# Shaping a nanobody around a phenylalanine on a Toprim domain protein

A phenylalanine juts from a helix of this target, a Toprim domain-containing protein from unclassified Candidatus Bathyarchaeota. Near its ring lie a second helix rich in acidic side chains and a patch of lysines. This was the site for a 114-residue nanobody, altered round by round. All structures and binding changes described here were predicted by computation, and none was observed in an experiment.

Target sequence: MPSIYLNRLSKEERRKLEIYRDLESLAYEMNLTLDAVIVEGSHDKATLKSLGFKIPILQVSCGRTFNQIVDDMVEKFKKVAILTDFDEEGERISRKLTELMERGGVKVDSFYRNSFKKLMKEAGLTTLESIYTLKQELFSRT

Starting nanobody: QVQLVESGGGLVQAGGSLRLSCAASGSDISLFPTGWYRQAPGKQRELVAAIVGKSVINYADSVKGRFTLSRDNAKNTVYLQMNSLKPEDTAVYYCNVRTKDDYWGQGTQVTVSS

The predicted pose of the binder on its target:
Amino acid sequence: MPSIYLNRLSKEERRKLEIYRDLESLAYEMNLTLDAVIVEGSHDKATLKSLGFKIPILQVSCGRTFNQIVDDMVEKFKKVAILTDFDEEGERISRKLTELMERGGVKVDSFYRNSFKKLMKEAGLTTLESIYTLKQELFSRT
Amino acid sequence: QVQLVESGGGLVQAGGSLRLSCAASGSDISLFPTGWYRQAPGKQRELVAAIVGKSVINYADSVKGRFTLSRDNAKNTVYLQMNSLKPEDTAVYYCNVRTKDDYWGQGTQVTVSS
């Protein structure tokens, strides 16, 4: 049911709302197509849960090396995506984890990372955590 | 369980157009990433275009602006409109649906003559 606030949104706010709904649609699809997703930290994990992720969300920043994380995942999962931040550091982490996981026989799906990156760029966002900020901008009216 | 049947390939002169179709059965393709890959002789299979989620379409850089992916959910079919074709577009084109398993069609040959 549309609210009066949604009908009063600016052109920019409507565009950002559509981007947020597209991000939710990616989460829905990932629940059906992937075994797990990898993020950098606990705030990112909370952000993805708020988008509707139901599959396991694993953190890089857990005091373990990339090799230790990959060794654990090889036994549990066959197909994953990597949703580290879309800044220079997050892209480097993504490339390294992809290399290690594919060497270990885990398929890393790049479609969802690329789709998140595209949508987030359209919204002016580079960190995964900032999707939560976008949600607050769109739906928090105090 | 997903079956994919490609059609629309053929021989065309450079600068010409073709429209590829992929009819799917056994699953609702609107729930999964769906699109086209291609493989030229001696090369690895590469992404051409895929629709992901509600409306995100990812194109290979080499085809942006020339190729258009679309989906007809009522017909459970995905289309690739290929305009301004070049000899380097010559390849076997494969329809793909990405569930937890990858499903592939048998491929359709596209040959672009100079």
């Amino acid at each position: 049911m549309p609210s009066i606030y949604l009908n009063r949104l600016s052109k920019e706010e409507r565009r950002k709302l559509e981007i947020y709904r597209d991000l939710e649609s990616l989460a829905y699809e990932m629940n059906l197509t992937l075994d797990a997703v990898i993020v950098e930290g606990s705030h990112d994990k909370a952000t993805l849960k708020s988008l509707g992720f139901k599959i396991p969300i694993l953190q890089v920043s857990c005091g373990r090396t990339f090799n230790q994380i990959v060794d654990d995942m090889v036994e549990k999962f066959k197909k994953v995506a990597i949703l580290t931040d879309f800044d220079e550091e997050g892209e480097r982490i993504s490339r390294k984890l992809t290399e290690l996981m594919e060497r270990g026989g885990v398929k890393v799906d790049s479609f969802y990372r690329n789709s998140f990156k595209k949508l987030m760029k359209e919204a002016g966002l580079t960190t995964l955590e900032s999707i939560y900020t976008l949600k607050q901008e769109l739906f928090s009216r105090t | 369980q997903v079956q994919l049947v490609e059609s629309g390939g053929g021989l065309v002169q450079a600068g010409g157009s073709l429209r590829l179709s992929c009819a799917a059965s056994g699953s609702d393709i609107s729930l999964f990433p769906t699109g086209w890959y291609r493989q030229a002789p001696g090369k690895q299979r590469e992404l051409v275009a895929a629709i992901v989620g509600k409306s995100v379409i990812n194109y290979a850089d080499s085809v942006k602006g020339r190729f258009t992916l679309s989906r007809d959910n009522a017909k459970n079919t995905v289309y690739l409109q290929m305009n301004s074709l070049k000899p380097e577009d010559t390849a076997v084109y494969y329809c793909n649906v990405r569930t937890k398993d990858d499903y592939w069609g048998q491929g359709t040959q596209v040959t672009v003559s100079s």

Residues are numbered sequentially along each chain, without an antibody numbering scheme. At the start, that phenylalanine, F111, was surrounded by the nanobody's framework residues Y37 and L47 and by side chains from its binding loops: P33 in CDR1, A50 and V52 in CDR2, and R98 in CDR3. In each round, a script made substitutions in the best design so far, called the baseline.

## The acidic helix and the loop beyond it

Round 1 made K54R in CDR2, and the modelled interaction got stronger. Lysine had contributed only a backbone hydrogen bond to the target's S25. Arginine kept it, formed salt bridges with target E18 and D22, hydrogen-bonded to the E18 backbone and lay against R21. Its broad, charged tip can donate hydrogen bonds in several directions, which probably suited acidic residues a helical turn apart. K54R entered the baseline.

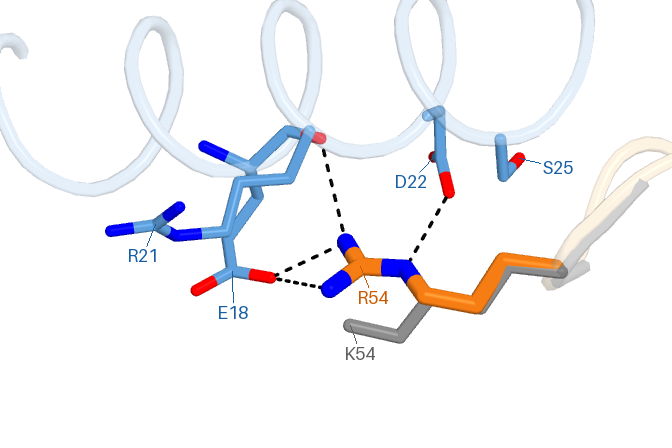
K54R beside target E18, R21, D22 and S25, with the old side chain in gray, the new one in orange and target residues in blue. Dashes in these pictures mark polar contacts in a single prediction; the discussion ignores those that don't recur across predictions.

In round 2, L31Y in CDR1 left predicted affinity about the same. Leucine had only grazed the target's Y28, E29 and L32, whereas tyrosine settled against Y28. The aromatic contact brought no evident benefit, and leucine stayed.

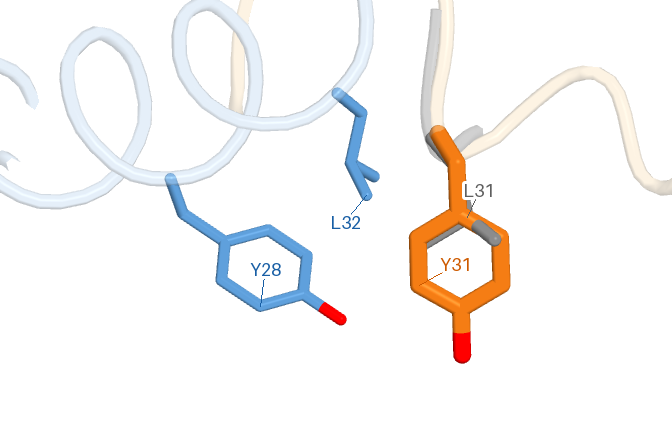
L31Y with target Y28 and L32.

Round 3 tried K100L in CDR3, which ranked worse. Lysine had rested on the target's T33 and formed a salt bridge with D35, in the loop after the helix. Leucine touched target L34 instead, and the nanobody's P33 lost contact with target F111. A hydrophobic contact was apparently a poor trade for the charge pair.

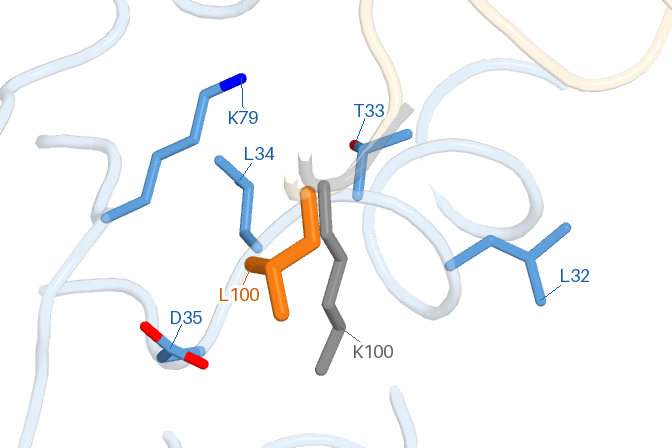
K100L with target L32, T33, L34, D35 and K79.

R54N, in round 4, was expected to reduce affinity. Asparagine lay against the target's S25 and kept the backbone hydrogen bond there, but the contacts with E18, R21 and D22 vanished. Nanobody V52 also parted from target L26. A short, neutral side chain seemed unable to do arginine's job in CDR2.

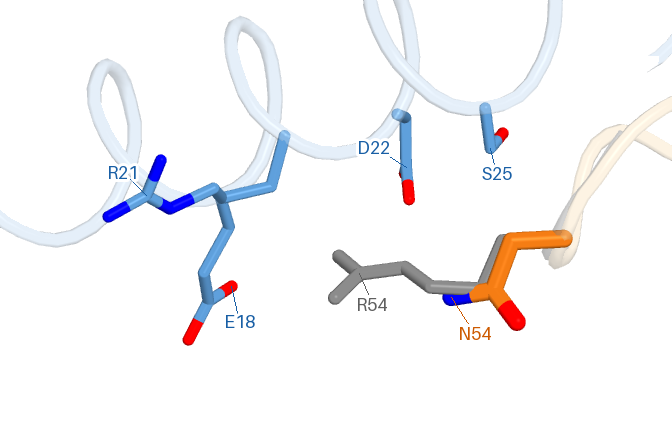
R54N with target E18, R21, D22 and S25.

With T99I in CDR3, round 5 weakened the modelled interaction. Threonine's backbone had hydrogen-bonded to the target's K79, while isoleucine merely brushed T33. Nanobody K100 gained a hydrogen bond to the backbone of target L34, but nanobody P33 came away from F111. Since the lost bond involved the main chain, isoleucine may have changed how the loop sat. Threonine was retained.

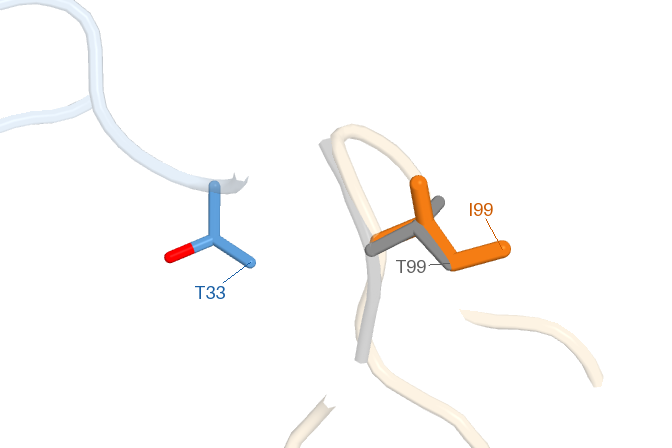
T99I with target T33.

## Around the target's F111

Round 6 introduced N58Q in CDR2 and ranked better. Asparagine had hydrogen-bonded to the target's S115. Glutamine preserved that bond and also reached the backbone of F111. It carries the same amide on a chain one carbon longer, and that reach probably let it span a turn of the helix. N58Q was carried forward.

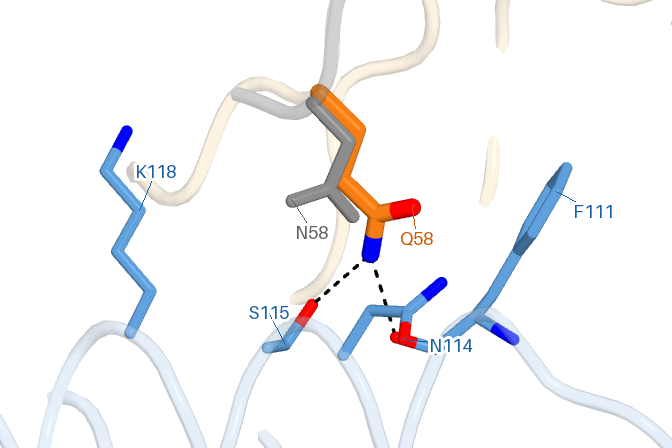
N58Q with target F111, N114, S115 and K118.

In round 7, P33W in CDR1 was expected to reduce affinity greatly. Proline had nestled against the target's F111 and Y112, and with tryptophan the nanobody could not be placed reliably. A large ring system may not have fitted there, or the loop may have depended on proline's rigidity.

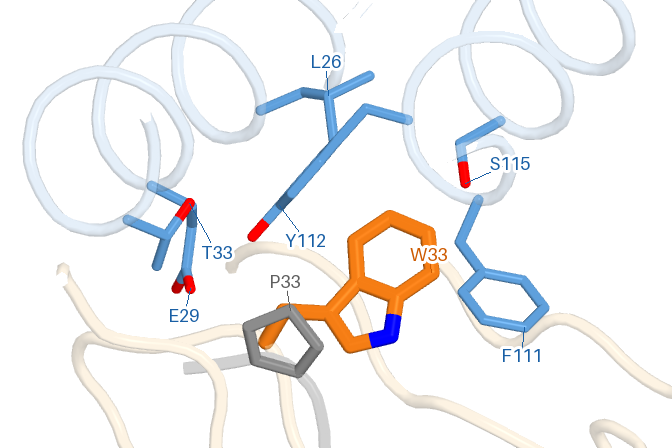
P33W with target L26, E29, T33, F111, Y112 and S115.

Round 8 combined S30T with P33W, both in CDR1, and ranked far worse. Serine had scarcely met the target's E29, while proline had sat against F111 and Y112. Again no dependable binding arrangement emerged. P33W alone had been enough to cause that, so little could be learned about S30T, and neither was kept.

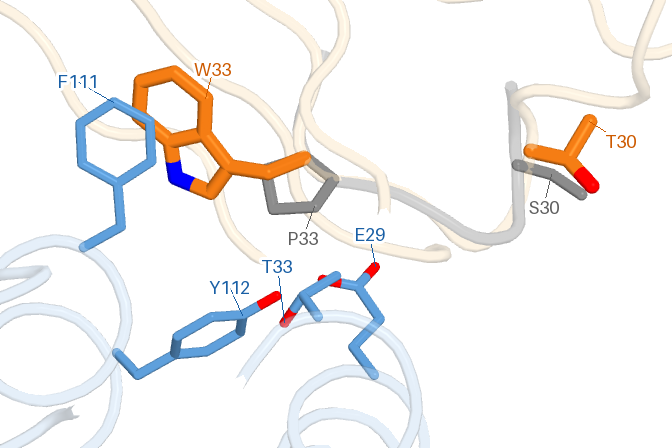
S30T and P33W, with the variant laid onto the earlier design's pose, beside target E29, T33, F111 and Y112.

## The charged flanks

Round 9 paired R54K with I57Y in CDR2, and the modelled interaction got weaker. Lysine kept the backbone bond to target S25 but gave up E18, R21 and D22, and nanobody V52 lost touch with target L26. Tyrosine made the same backbone hydrogen bond to target K118 as isoleucine had. Given round 1, the return to lysine was the likelier cause, suggesting that positive charge alone was not enough here. The baseline stood.

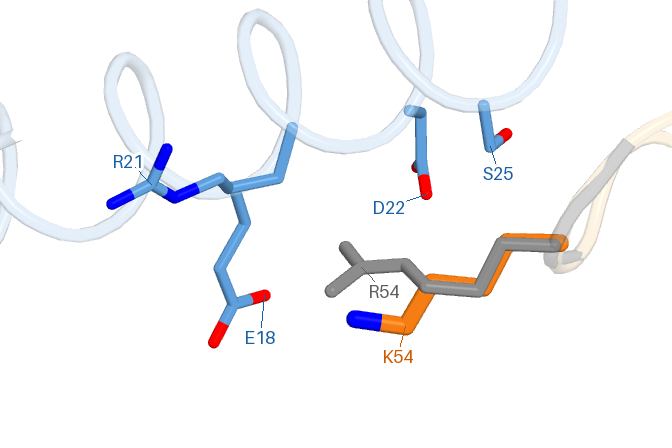
R54K with target E18, R21, D22 and S25.

R98Q and D102E, made together in CDR3 in round 10, were expected to enhance affinity. Arginine had held its positive charge close to the target's K79 and K107. Neutral glutamine hydrogen-bonded to those lysines while still leaning on F111. At nanobody position 102, glutamate maintained aspartate's salt bridge to K107, and elsewhere nanobody L31 gained contact with target L32.

Relief of charge repulsion was a plausible explanation, although neither substitution was tested alone. Both joined the baseline.

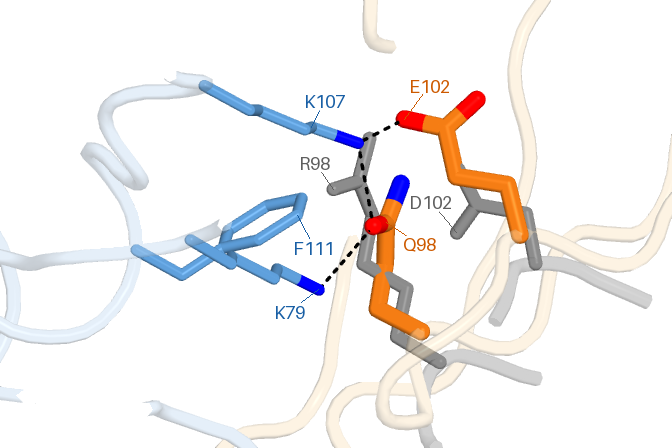
R98Q and D102E with target K79, K107 and F111.

## Where the loops meet the two helices

Round 11 made F32S in CDR1, strengthening the modelled interaction. Phenylalanine had rested against the target's T33. Serine gave up that contact and formed a backbone hydrogen bond to target E29. The smaller side chain may have allowed the main chain to approach the helix more comfortably. F32S became part of the baseline.

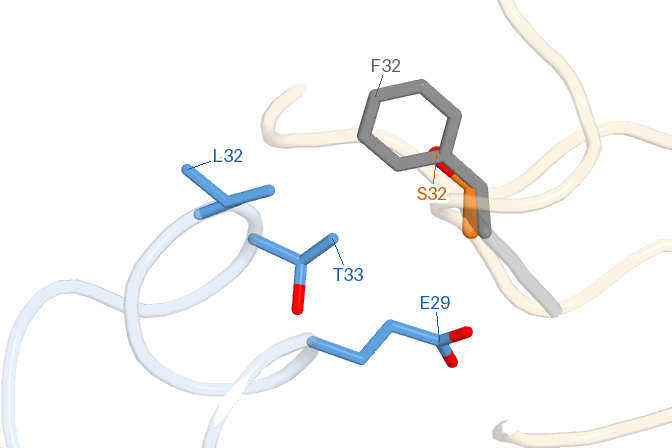
F32S with target E29, L32 and T33.

In round 12, V52I in CDR2 and K100Y in CDR3 together ranked far worse. Valine had fitted among the target's L26, F111, Y112 and S115. The nanobody now shifted, with isoleucine meeting target D22 and L119 and making a backbone hydrogen bond to S115. Tyrosine hydrogen-bonded to target R95 in place of lysine's contacts with T33 and D35.

Nanobody L31, S32 and L47 also lost their respective contacts with target L32, E29 and F111. Added bulk, the missing salt bridge or both could have been responsible, and the pair was dropped.

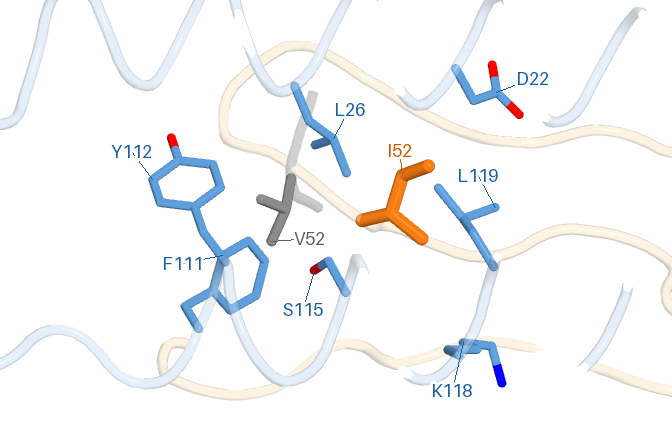
V52I with target D22, L26, F111, Y112, S115, K118 and L119.

S32I, in round 13, was expected to reduce affinity. Isoleucine restored CDR1's contact with target T33 but lost the backbone hydrogen bond to E29, much like the original phenylalanine. Together, these variants suggested that a bulky hydrophobic side chain here came at the expense of a more useful bond. Serine stayed.

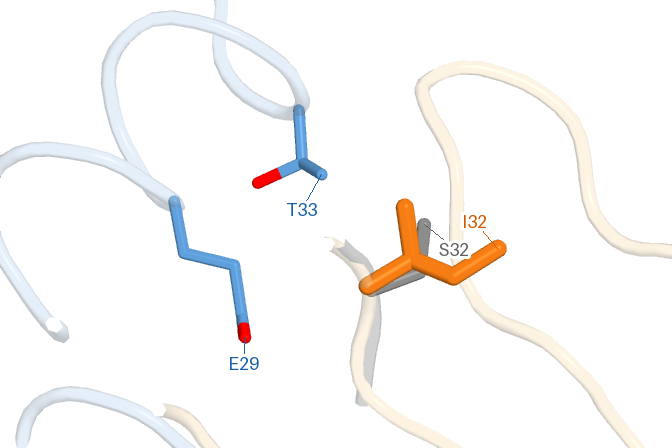
S32I with target E29 and T33.

Round 14 tried Q58N in CDR2, and the modelled interaction became far weaker. Glutamine's hydrogen bonds to target S115 and the F111 backbone disappeared as the nanobody took up a different pose. There, asparagine hydrogen-bonded to target E29 and Y112 and pressed against E29 and F111. The direction agreed with round 6, but the contacts did not explain the size of the effect, since earlier designs had held the original pose with asparagine.

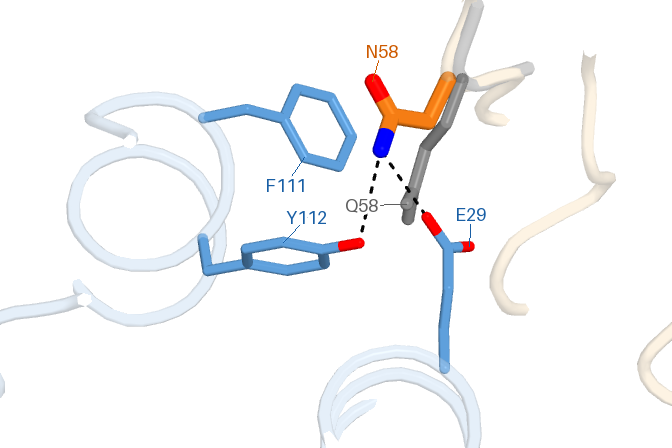
Q58N, with the old binder laid onto the new pose, beside target E29, F111 and Y112.

A50I in CDR2 ranked about level with the baseline in round 15. Isoleucine touched the target's F111 just as alanine had. Meanwhile, nanobody S32 lost its backbone bond to target E29, and nanobody P33 lost contact with F111. Any gain from the larger side chain may have been offset by those losses, and alanine remained.

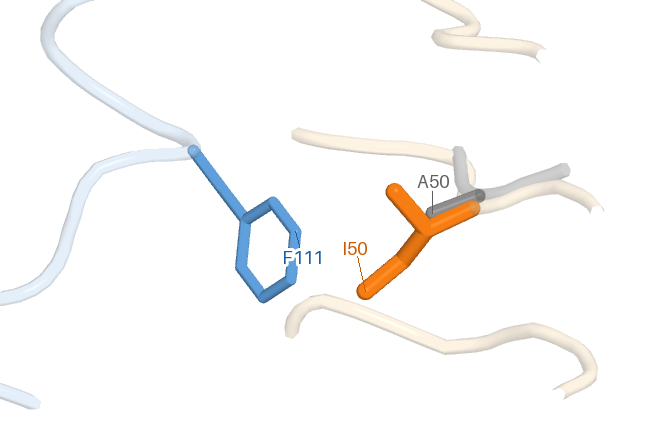
A50I with target F111.

Round 16 made K100A in CDR3, which was expected to reduce affinity sharply. Lysine had engaged the target's T33 and D35, while the alanine variant yielded no trustworthy pose to inspect. Alanine has neither lysine's charge nor its long hydrocarbon stem. The milder decline with leucine suggested that both features mattered.

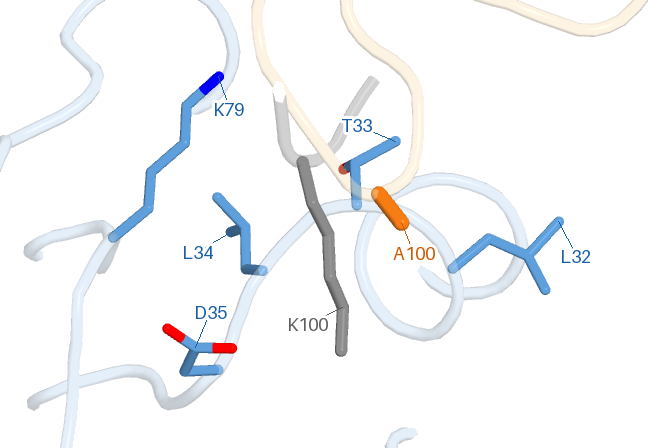
K100A with target L32, T33, L34, D35 and K79.

In round 17, S32R in CDR1 and S55G in CDR2 made the modelled interaction much weaker. Arginine kept the backbone bond to target E29 and added a hydrogen bond to the backbone of target L32. Glycine lost serine's hydrogen bond to target D22 and found no lasting contact.

Elsewhere, nanobody P33 met target T33, and nanobody Q58 hydrogen-bonded to target N114. The nanobody's V52 left F111, however, and its R54 traded the backbone bond to target S25 for simple packing. Glycine may have loosened CDR2, but its effect could not be separated from arginine's. Neither substitution was kept.

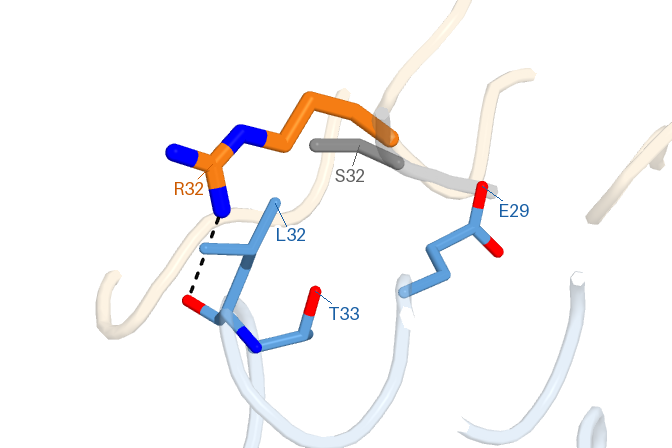
S32R with target E29, L32 and T33.

## The whole interface

The best design overall was the baseline established in round 11, carrying F32S, K54R, N58Q, R98Q and D102E. It ranked far better than the starting nanobody, and its interface was predicted with confidence.

Final nanobody: QVQLVESGGGLVQAGGSLRLSCAASGSDISLSPTGWYRQAPGKQRELVAAIVGRSVIQYADSVKGRFTLSRDNAKNTVYLQMNSLKPEDTAVYYCNVQTKDEYWGQGTQVTVSS

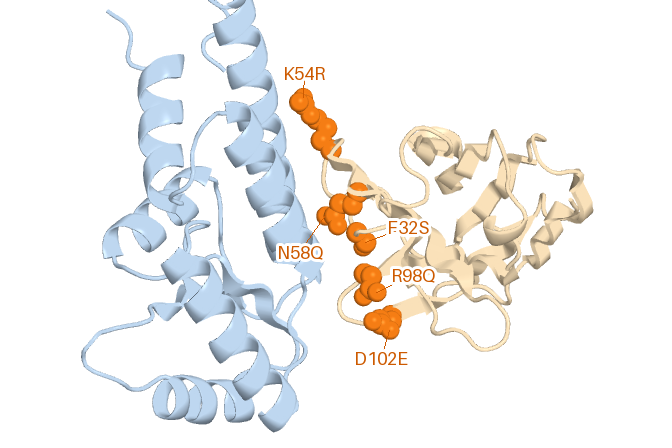
The whole final complex, with the target in pale blue, the binder in pale orange and the side chains that differ from the start as orange spheres.

At the center, the predictions favored compact hydrophobic residues around the target's F111, supplied by the nanobody's P33, L47, A50 and V52. Extra bulk brought no gain at position 50, and tryptophan at 33 was strongly disfavored.

Along the helices, they favored arginine at nanobody position 54 to reach target E18 and D22, glutamine at 58 to link target S115 with the F111 backbone, and a small serine at 32 with its backbone bonded to target E29. Nanobody S55 also hydrogen-bonded to D22, though its contribution was never isolated.

In CDR3, the preferred design kept lysine at 100 opposite target D35 and threonine at 99 with its backbone bonded to target K79. Near the target's lysines, neutral Q98 and acidic E102 were favored as a pair, although E102's salt bridge did not persist in the final model.

The predictions argued against shortening the side chains at nanobody positions 54 and 58, removing the lysine at 100, or putting bulky hydrophobic residues at 32, 33 or 99. They favored a snug center surrounded by polar side chains whose length and charge matched their partners on the target.